# Antibody Fv variants against a Hyphomicrobiaceae LprI-domain protein

The target is the lysozyme inhibitor LprI N-terminal domain-containing protein from Hyphomicrobiaceae: MIKMFYARSVIRPTAVAVLLALSTSAMTVSSAQAASHPSFNCRYADHITEYAICSSYWLGKLDRRMAYWFRKSMIRARHFGYARQERHEQRAWLRQRKACGGYKKCIARKYRQRIRILRNRATHV

Starting Fv, numbered sequentially along the heavy chain (HC) and light chain (LC): VH: QVQLKESGPGLVAPSQSLSITCTVSGFELARQNINWVRQPPEKGLEWLGMIRRLGSALYNSALKSRLSITKDNSKSQVFLKMNSLQTDDTARYYCAMDAGGRGGDYWGQGTLVTVSA VL: NIMMTQSPSSLAVSAGEKVTMSCKSSQSLTLRDGKQYYLAWYQQKPGQSPKLLIYWASTRQSGVPDRFTGSGSGTDFTLTINSVQTEDLAVYYCHQYLSSDTFGGGTKLEIK

Backbone model:
């Protein structure tokens, strides 16, 4: 039902605009539009935020990048004795991401901000 | 004890729509993912899709344009709808529970759907 | 989609023999963290629904005899039945549930 509603939402413009939008989407159906491959299995996503990440190639890429830098930052955190603090901050950040709901621009901004923080920690003292 | 039971029309004419109901018991439908799988006579298994516990469905991409999976948690029922049936849609249709990341740990008996003019 | 190839398509053995069957995927069945393989094995006896034997490639479902063993990693997976019983007559299917679920074509096991 929601998926059918999304298809109808695409046709909010005049019939001509809807047809052009649908034609544009269909013209390449380049199966090269890569699927989303985040760091979690989308089969078991159970929140609107995770659904949005799973429906967007770019959000999936941002999630993988964030997960990479989190793993790197955890290596340093364990070595220097702040692993518990780093995990706590990551859980807090995940709640901030969840607060975006399904709004993809919000989610993307949270990812970019978090990646900067984690990369800086992983590469600096 | 976990049970799933499919109920469908038996015989359907080509170009018509299929509706199958999966009635579940022994678990809370709101907490589990449910798969739909079909098996043509004398052939292998084909995943059709699933409904995740919060009500979002995933579909086999080859069939997505013809499928709709929904549920009613209060009735403990999951619904499969498939449009534009052809004779090669003749199969036994199963629903299967996926608990805890196991894929498909409990299956119904399946219901046979024959598509014939 | 991830293609799943099972081999052999059928085999016949005597009771008590060891059976090995293969399932190969067109891409790795784990996430980039390498923690879990999203691969399951099912047994389908004649006239019955599929029954889960193994999940996460190697974890035996509760109630499944220990003669059934799942192994493998990456793209190559194996189901082994260490001492086949007459009741093991079935078709065995592998199933990937990482992305847009697919099943292998099945391996039919017959007892001589």
């Amino acid at each position: 039902m929601i998926k059918m509603f999304y298809a109808r939402s695409v046709i909010r413009p005049t019939a001509v605009a809807v047809l052009l939008a649908l034609s544009t989407s269909a013209m390449t159906v380049s199966s090269a539009q890569a699927a989303s491959h985040p760091s979690f299995n989308c089969r078991y996503a159970d929140h609107i935020t995770e659904y949005a990440i799973c429906s967007s190639y770019w959000l999936g890429k941002l999630d993988r990048r964030m997960a990479y830098w989190f793993r790197k930052s955890m290596i340093r955190a364990r070595h220097f004795g702040y692993a518990r603090q780093e995990r706590h901050e990551q859980r807090a950040w995940l709640r901030q991401r969840k607060a975006c709901g399904g709004y993809k621009k919000c989610i993307a901004r949270k990812y970019r901000q978090r990646i900067r923080i984690l990369r800086n920690r992983a590469t600096h003292v | 004890q976990v049970q799933l039971k499919e109920s469908g029309p038996g015989l359907v004419a080509p170009s018509q729509s299929l509706s199958i109901t999966c009635t579940v018991s022994g678990f809370e439908l709101a907490r589990q993912n449910i798969n739909w799988v079909r098996q043509p006579p004398e052939k292998g298994l084909e995943w059709l899709g699933m409904i995740r516990r919060l009500g979002s469905a995933l579909y086999n991409s080859a069939l997505k344009s013809r499928l709709s999976i929904t549920k009613d948690n209060s009735k403990s029922q999951v619904f499969l709808k498939m449009n534009s049936l052809q004779t090669d849609d003749t199969a036994r249709y199963y629903c299967a529970m996926d608990a805890g990341g196991r894929g498909g740990d409990y299956w119904g008996q399946g219901t046979l759907v024959t598509v014939s003019a | 989609n991830i293609m799943m190839t099972q081999s052999p398509s059928s085999l016949a053995v005597s009771a008590g023999e060891k059976v090995t069957m293969s399932c190969k995927s067109s891409q790795s069945l784990t996430l980039r963290d390498g923690k879990q393989y999203y691969l399951a094995w099912y047994q389908q006896k004649p006239g019955q629904s599929p029954k889960l034997l193994i999940y996460w490639a190697s974890t035996r479902q509760s109630g499944v005899p220990d003669r059934f063993t799942g192994s493998g990693s990456g793209t190559d997976f194996t189901l082994t039945i260490n001492s086949v019983q007459t009741e093991d007559l079935a078709v065995y299917y592998c199933h990937q549930y990482l992305s847009s679920d697919t099943f292998g074509g099945g391996t039919k096991l017959e007892i001589k």

Every structure and effect reported here came from a computed prediction of the interface, not from measurement.

## 1. HC A57L, LC Y97K and LC D101G

In CDR-L3, LC Tyr97 packed against target Arg43 and Tyr44 and hydrogen-bonded through its backbone to Asn41, while LC Asp101 formed a salt bridge with Arg43. HC Ala57 had no steady contact.

In predicted binding, the variant was inferior to the baseline, the starting design. It could not be placed reliably on the target. Removing an acid and adding a lysine beside the positive Arg43 was a likely cause.

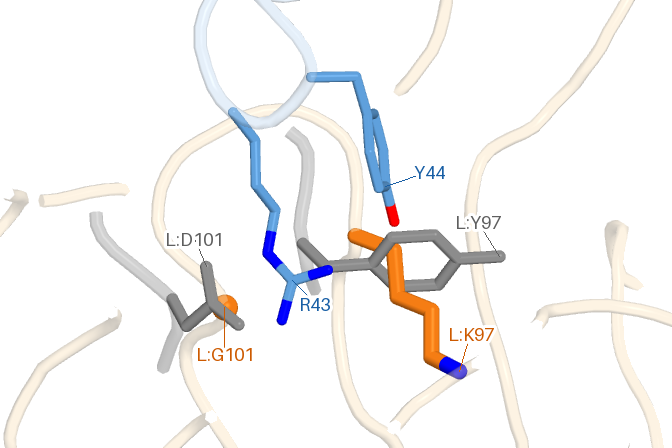
LC Y97K and D101G are overlaid on the earlier pose near target Arg43 and Tyr44, with old side chains gray, new ones orange and target residues blue. The close-ups each come from a single predicted structure, whose polar contacts are dashed; only those that persist from model to model count as bonds in the text.

## 2. HC R52H, R53Y and G103E

HC Arg52 hydrogen-bonded to the backbone of target Cys42 and lay against Tyr51. HC Arg53 paired with target Asp46, and the HC Gly103 backbone hydrogen-bonded to Arg43.

These edits hurt predicted binding, and no dependable pose emerged. Histidine lacks arginine's reach and tyrosine lacks its charge, so both CDR-H2 anchors may have been lost.

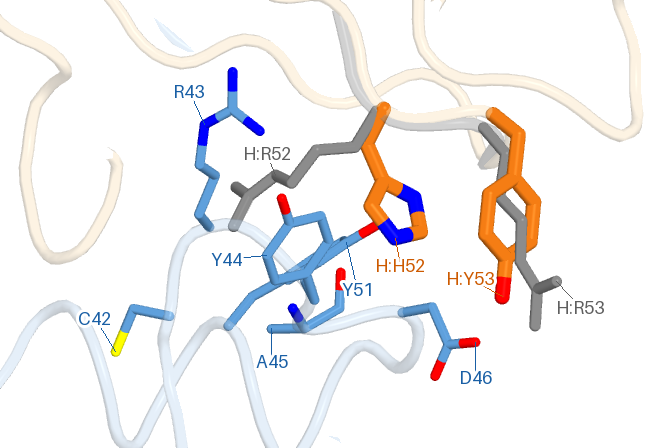
HC R52H and R53Y are overlaid on the earlier pose beside target Cys42 through Asp46 and Tyr51.

## 3. HC S56L and D98W

HC Ser56 rested against target Tyr51. HC Asp98, in CDR-H3, formed a salt bridge with target Arg43 and both hydrogen-bonded to and packed against Tyr44.

Following these edits, the Fv was expected to bind more weakly. Its placement was uncertain, but tryptophan cannot supply the charge that complemented Arg43, and either larger side chain may have crowded the site.

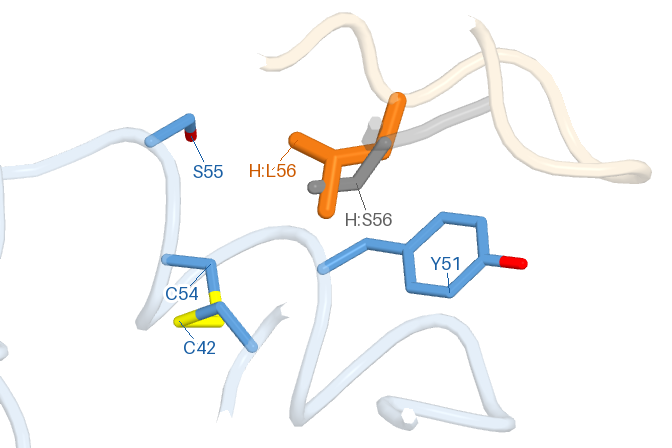
HC S56L is shown with target Cys42, Tyr51, Cys54 and Ser55.

## 4. LC L31F, R32E and Y97P

LC Leu31, in CDR-L1, leaned on target Phe40, while LC Arg32 had no consistent partner. LC Tyr97 touched target Asn41, Arg43 and Tyr44.

The modelled binding fell short of the baseline, with no trustworthy pose to inspect. Proline removed the aromatic ring and restricted a backbone that had bonded to Asn41, which could explain the decline, although the CDR-L1 edits may have contributed.

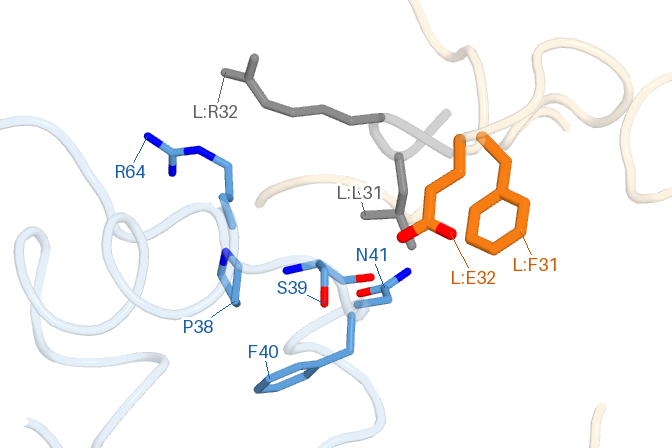
LC L31F and R32E are overlaid on the earlier pose near target Pro38 through Asn41 and Arg64.

## 5. HC A57E, HC G101Q and LC Y38T

LC Tyr38 packed against target Asn41 and Tyr44. HC Gly101 only grazed Tyr44, and HC Ala57 made no lasting contact.

The combination was computed to harm binding and left the pose unresolved. Threonine was probably too short to cover the surface that the tyrosine ring had covered, though this edit was not tested alone.

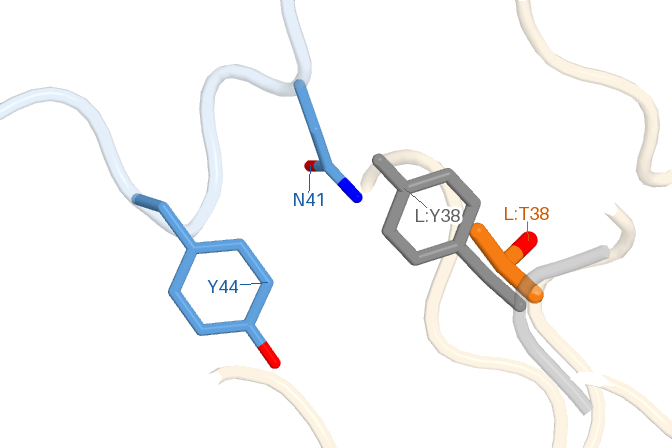
LC Y38T is overlaid on the earlier pose next to target Asn41 and Tyr44.

## 6. HC R52I and LC L31D

HC Arg52 contacted the target's Cys42 backbone and Tyr51, and LC Leu31 met Phe40.

With these edits, weaker binding was predicted, so the starting design remained the baseline. No pose was convincing. Each edit plausibly mismatched its surroundings: isoleucine has no side-chain donor for a backbone hydrogen bond, and aspartate put a charge against a nonpolar ring.

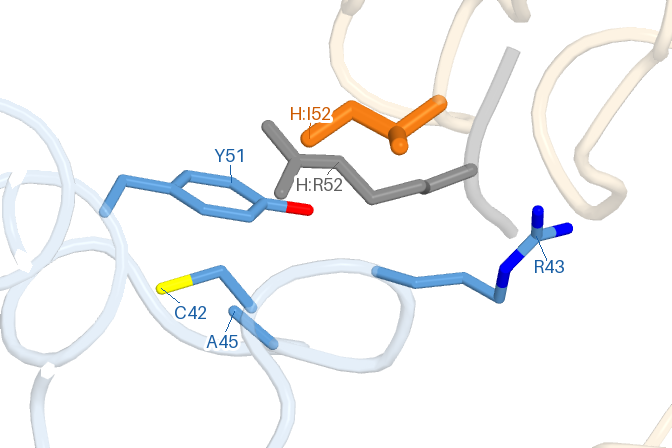
HC R52I is shown with target Cys42, Arg43, Ala45 and Tyr51.

## 7. HC N33Y and D98E

HC Asn33, in CDR-H1, only brushed target Arg43 and Tyr44, both of which HC Asp98 engaged directly.

For predicted binding, this variant was far superior and became the baseline. HC Tyr33 packed against Tyr44 and hydrogen-bonded to target Asp46, while HC Glu98 kept all of the aspartate's interactions. The pose shifted, bringing LC Leu31 onto target Ser39 but costing the HC Gly103 bond to Arg43 and the LC Tyr97 packing on Tyr44. The tyrosine probably filled underused space, and the longer acid may have suited the new pose; their contributions were not separated.

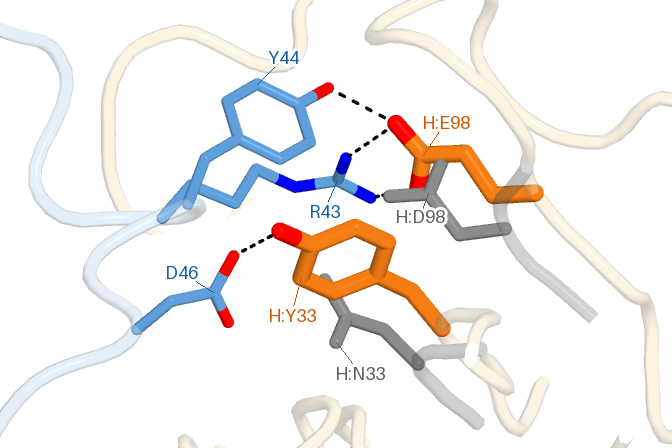
HC D98E and N33Y are shown with target Arg43, Tyr44 and Asp46.

## 8. HC R52Y, HC R53T and LC Y97N

HC Arg52 and Arg53 still held the target's Cys42 backbone and Asp46, respectively. LC Tyr97 bonded to Asn41 and packed against Arg43.

These edits hurt predicted binding severely, and the Fv no longer had a well-defined position. As in variant 2, both CDR-H2 arginines were gone, suggesting that their polar contacts still mattered, although the smaller side chain at LC 97 may also have cost packing.

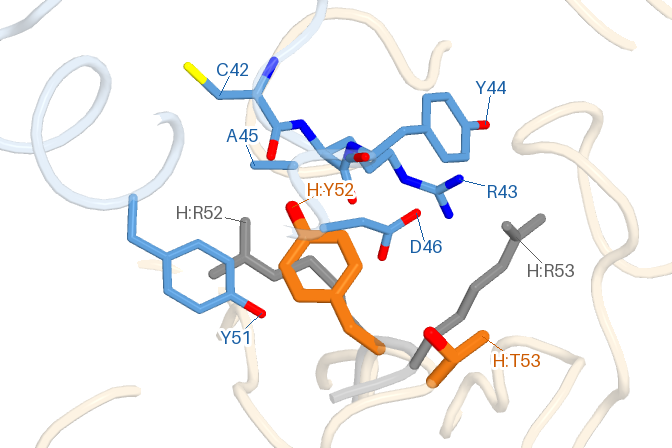
HC R52Y and R53T are overlaid on the earlier pose beside target Cys42 through Asp46 and Tyr51.

## 9. HC G101R and LC Y97H

HC Gly101 lay at the fringe of target Tyr44, and LC Tyr97 contacted Asn41 and Arg43.

Following these edits, the Fv was predicted to bind more strongly, and both were carried forward. HC Arg101 packed against Tyr44, while LC His97 kept the tyrosine's contacts and added a hydrogen bond to Tyr44. In the shifted pose, HC Tyr33 bonded to the Tyr44 backbone and LC Tyr38 gained packing on that residue, though LC Leu31 left target Ser39. Fuller enclosure of Tyr44 was the likely benefit.

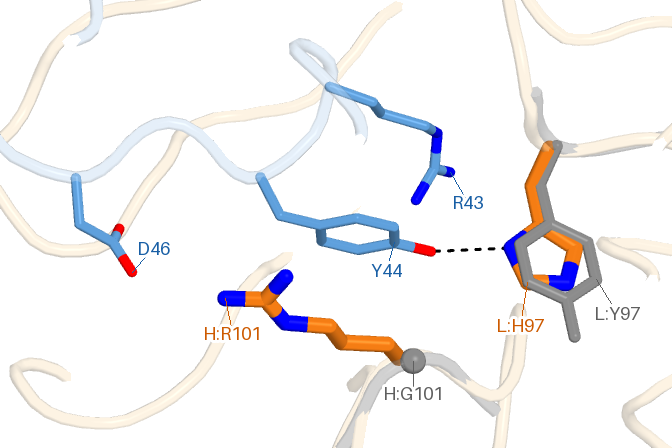
LC Y97H and HC G101R are shown with target Arg43, Tyr44 and Asp46, with the old binder overlaid on the new pose.

## 10. HC L54V and LC H97E

HC Leu54 packed against target Asp46. LC His97 touched Asn41 and Arg43 and hydrogen-bonded to Tyr44.

In modelled binding, the variant was inferior to the baseline. HC Val54 still reached Asp46, but LC Glu97 lost the Tyr44 bond and formed no salt bridge with Arg43. As the pose moved, HC Arg101 and LC Tyr38 came off Tyr44, and HC Arg101 approached the like-charged Arg43. Lost packing and repulsion probably both counted.

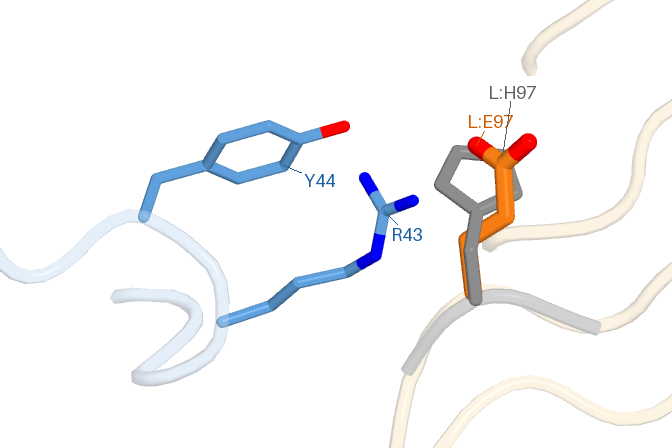
LC H97E is shown with target Arg43 and Tyr44.

## 11. HC L58W and R102L

HC Leu58 lay against target Arg43, whereas HC Arg102 had no steady partner.

The pair was computed to hurt binding. HC Trp58 packed against both target Cys42 and Arg43, HC Arg52 gained contact with Ala45 as the pose adjusted, and HC Leu102 made no stable contact. These contacts did not explain the decline.

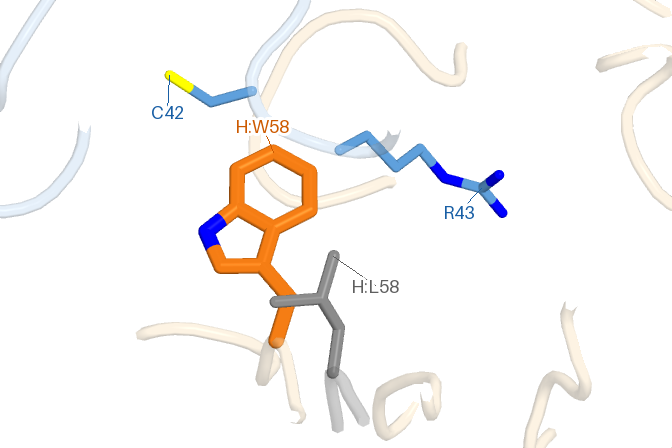
HC L58W is shown with target Cys42 and Arg43.

## 12. HC Y33R and LC R32G

HC Tyr33 packed against target Tyr44 and Asp46, hydrogen-bonding to the backbone of the first and to the second. LC Arg32 skimmed target Arg64.

After these edits, the Fv was expected to bind about as strongly as before, and the baseline stood. Despite a pose shift, HC Arg33 preserved the Tyr44 contacts and formed a salt bridge with Asp46; LC Gly32 had no steady contact. HC 33 apparently accepted either large side chain able to pack and donate hydrogen bonds.

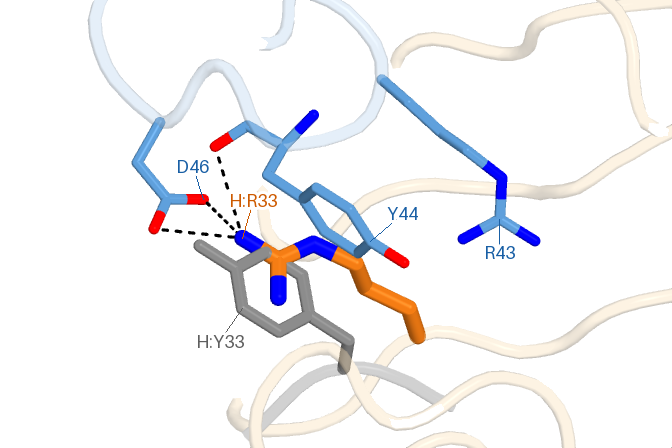
HC Y33R is shown with target Arg43, Tyr44 and Asp46.

## 13. HC R52V, HC L54S and LC L98D

HC Arg52 bonded to the target's Cys42 backbone, HC Leu54 rested on Asp46, and LC Leu98 lightly touched Asn41 and Arg43.

Predicted binding was poorer than the baseline's. HC Val52 and Ser54 both packed against Asp46, the serine also bonded to target Tyr51, and LC Asp98 only grazed Asn41. In the altered pose, LC Arg32 reached target Pro38 and Asn41 and LC Asp33 made a backbone bond with Ser39, but LC Leu31 left Phe40. The gains seemingly did not make up for losing the Cys42 and Phe40 contacts.

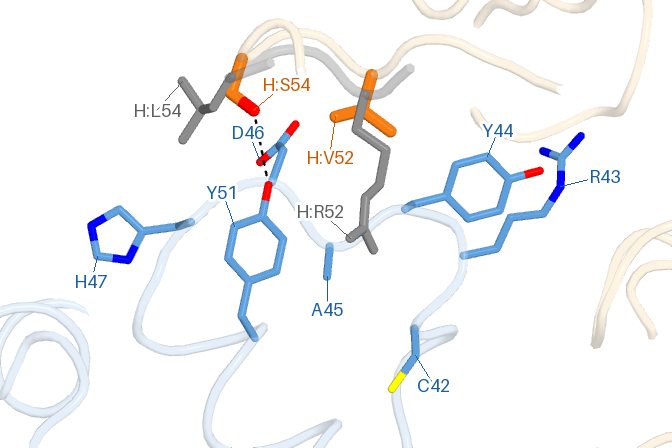
HC R52V and L54S are shown with target Cys42 through His47 and Tyr51.

## 14. HC L54W, HC E98D and LC Y38M

HC Leu54 touched target Asp46, HC Glu98 engaged Arg43 and Tyr44, and LC Tyr38 covered Asn41 and Tyr44.

These edits set predicted binding back. HC Trp54 and Asp98 kept their predecessors' contacts, and HC Arg52 added a bond to the target's Ala45 backbone. LC Met38, however, lost Tyr44 and scarcely reached Asn41. The missing ring was the most visible explanation, consistent with variant 5, though the shorter acid may also have mattered.

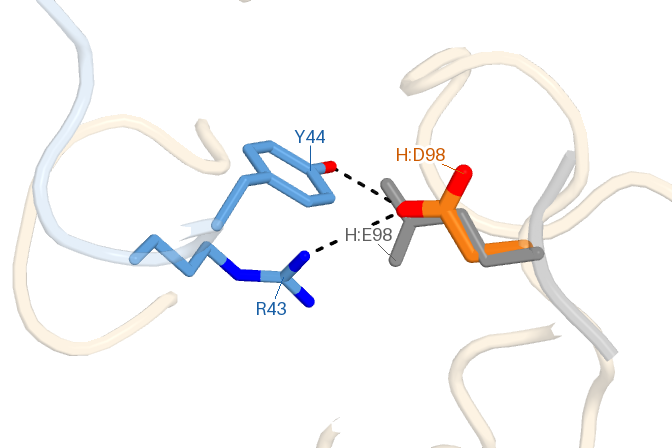
HC E98D is shown with target Arg43 and Tyr44.

## 15. LC L31V, R32P and D33G

LC Leu31 packed against target Phe40. LC Arg32 and Asp33 had only glancing contact with target Arg64 and Arg71, respectively.

Following these edits, stronger binding was predicted, and all three were kept. LC Val31 packed against target Ser39, Phe40 and Asn41, LC Pro32 settled onto Arg64, and LC Gly33 still just grazed Arg71. LC Leu98 also gained packing on Asn41. Smaller side chains probably let CDR-L1 fit more closely, and proline removed a positive charge near Arg64.

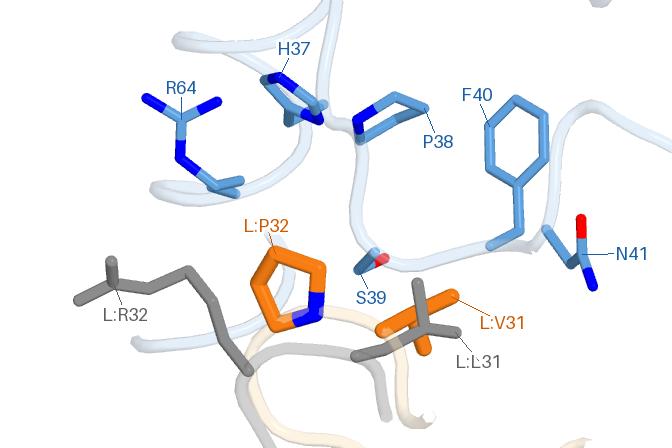
LC L31V and R32P are shown with target His37 through Asn41 and Arg64.

## The final design and what the target favors

Variant 15 was the best overall, with a confidently modelled interface and far better predicted binding than the start. It carried HC N33Y, D98E and G101R, and LC L31V, R32P, D33G and Y97H.

Final sequence: VH: QVQLKESGPGLVAPSQSLSITCTVSGFELARQYINWVRQPPEKGLEWLGMIRRLGSALYNSALKSRLSITKDNSKSQVFLKMNSLQTDDTARYYCAMEAGRRGGDYWGQGTLVTVSA VL: NIMMTQSPSSLAVSAGEKVTMSCKSSQSLTVPGGKQYYLAWYQQKPGQSPKLLIYWASTRQSGVPDRFTGSGSGTDFTLTINSVQTEDLAVYYCHQHLSSDTFGGGTKLEIK

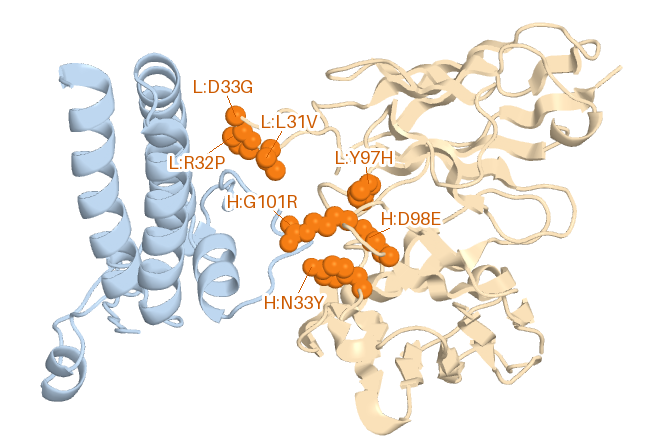
The final complex shows the target in pale blue, the binder in pale orange and side chains that differ from the start as orange spheres.

The predictions favored enclosing the target's loop residues Arg43 and Tyr44. Arg43 was matched by acids at HC 98 and LC 101, a hydrogen bond from HC Asn35, and packing from HC Met50 and Leu58. Tyr44 suited side chains that both packed and hydrogen-bonded: tyrosine or arginine at HC 33, glutamate at HC 98 and histidine at LC 97, flanked by LC Tyr38 and HC Arg101.

Around this core, the models favored HC Arg52 for the target's Cys42 backbone and HC Arg53 for Asp46, with which HC Arg101 also paired in the final complex. HC Ser56 offered a hydrogen bond to target Tyr51. Compact nonpolar residues at LC 31 and 32 suited target Ser39 through Asn41 and Arg64.

The predictions disfavored variants that removed an acid facing Arg43, replaced either CDR-H2 arginine or gave up the LC Tyr38 ring. Extra bulk at HC 58 and an additional acid at LC 97 also accompanied declines. Since every variant combined edits, these preferences were inferences, best supported where they recurred.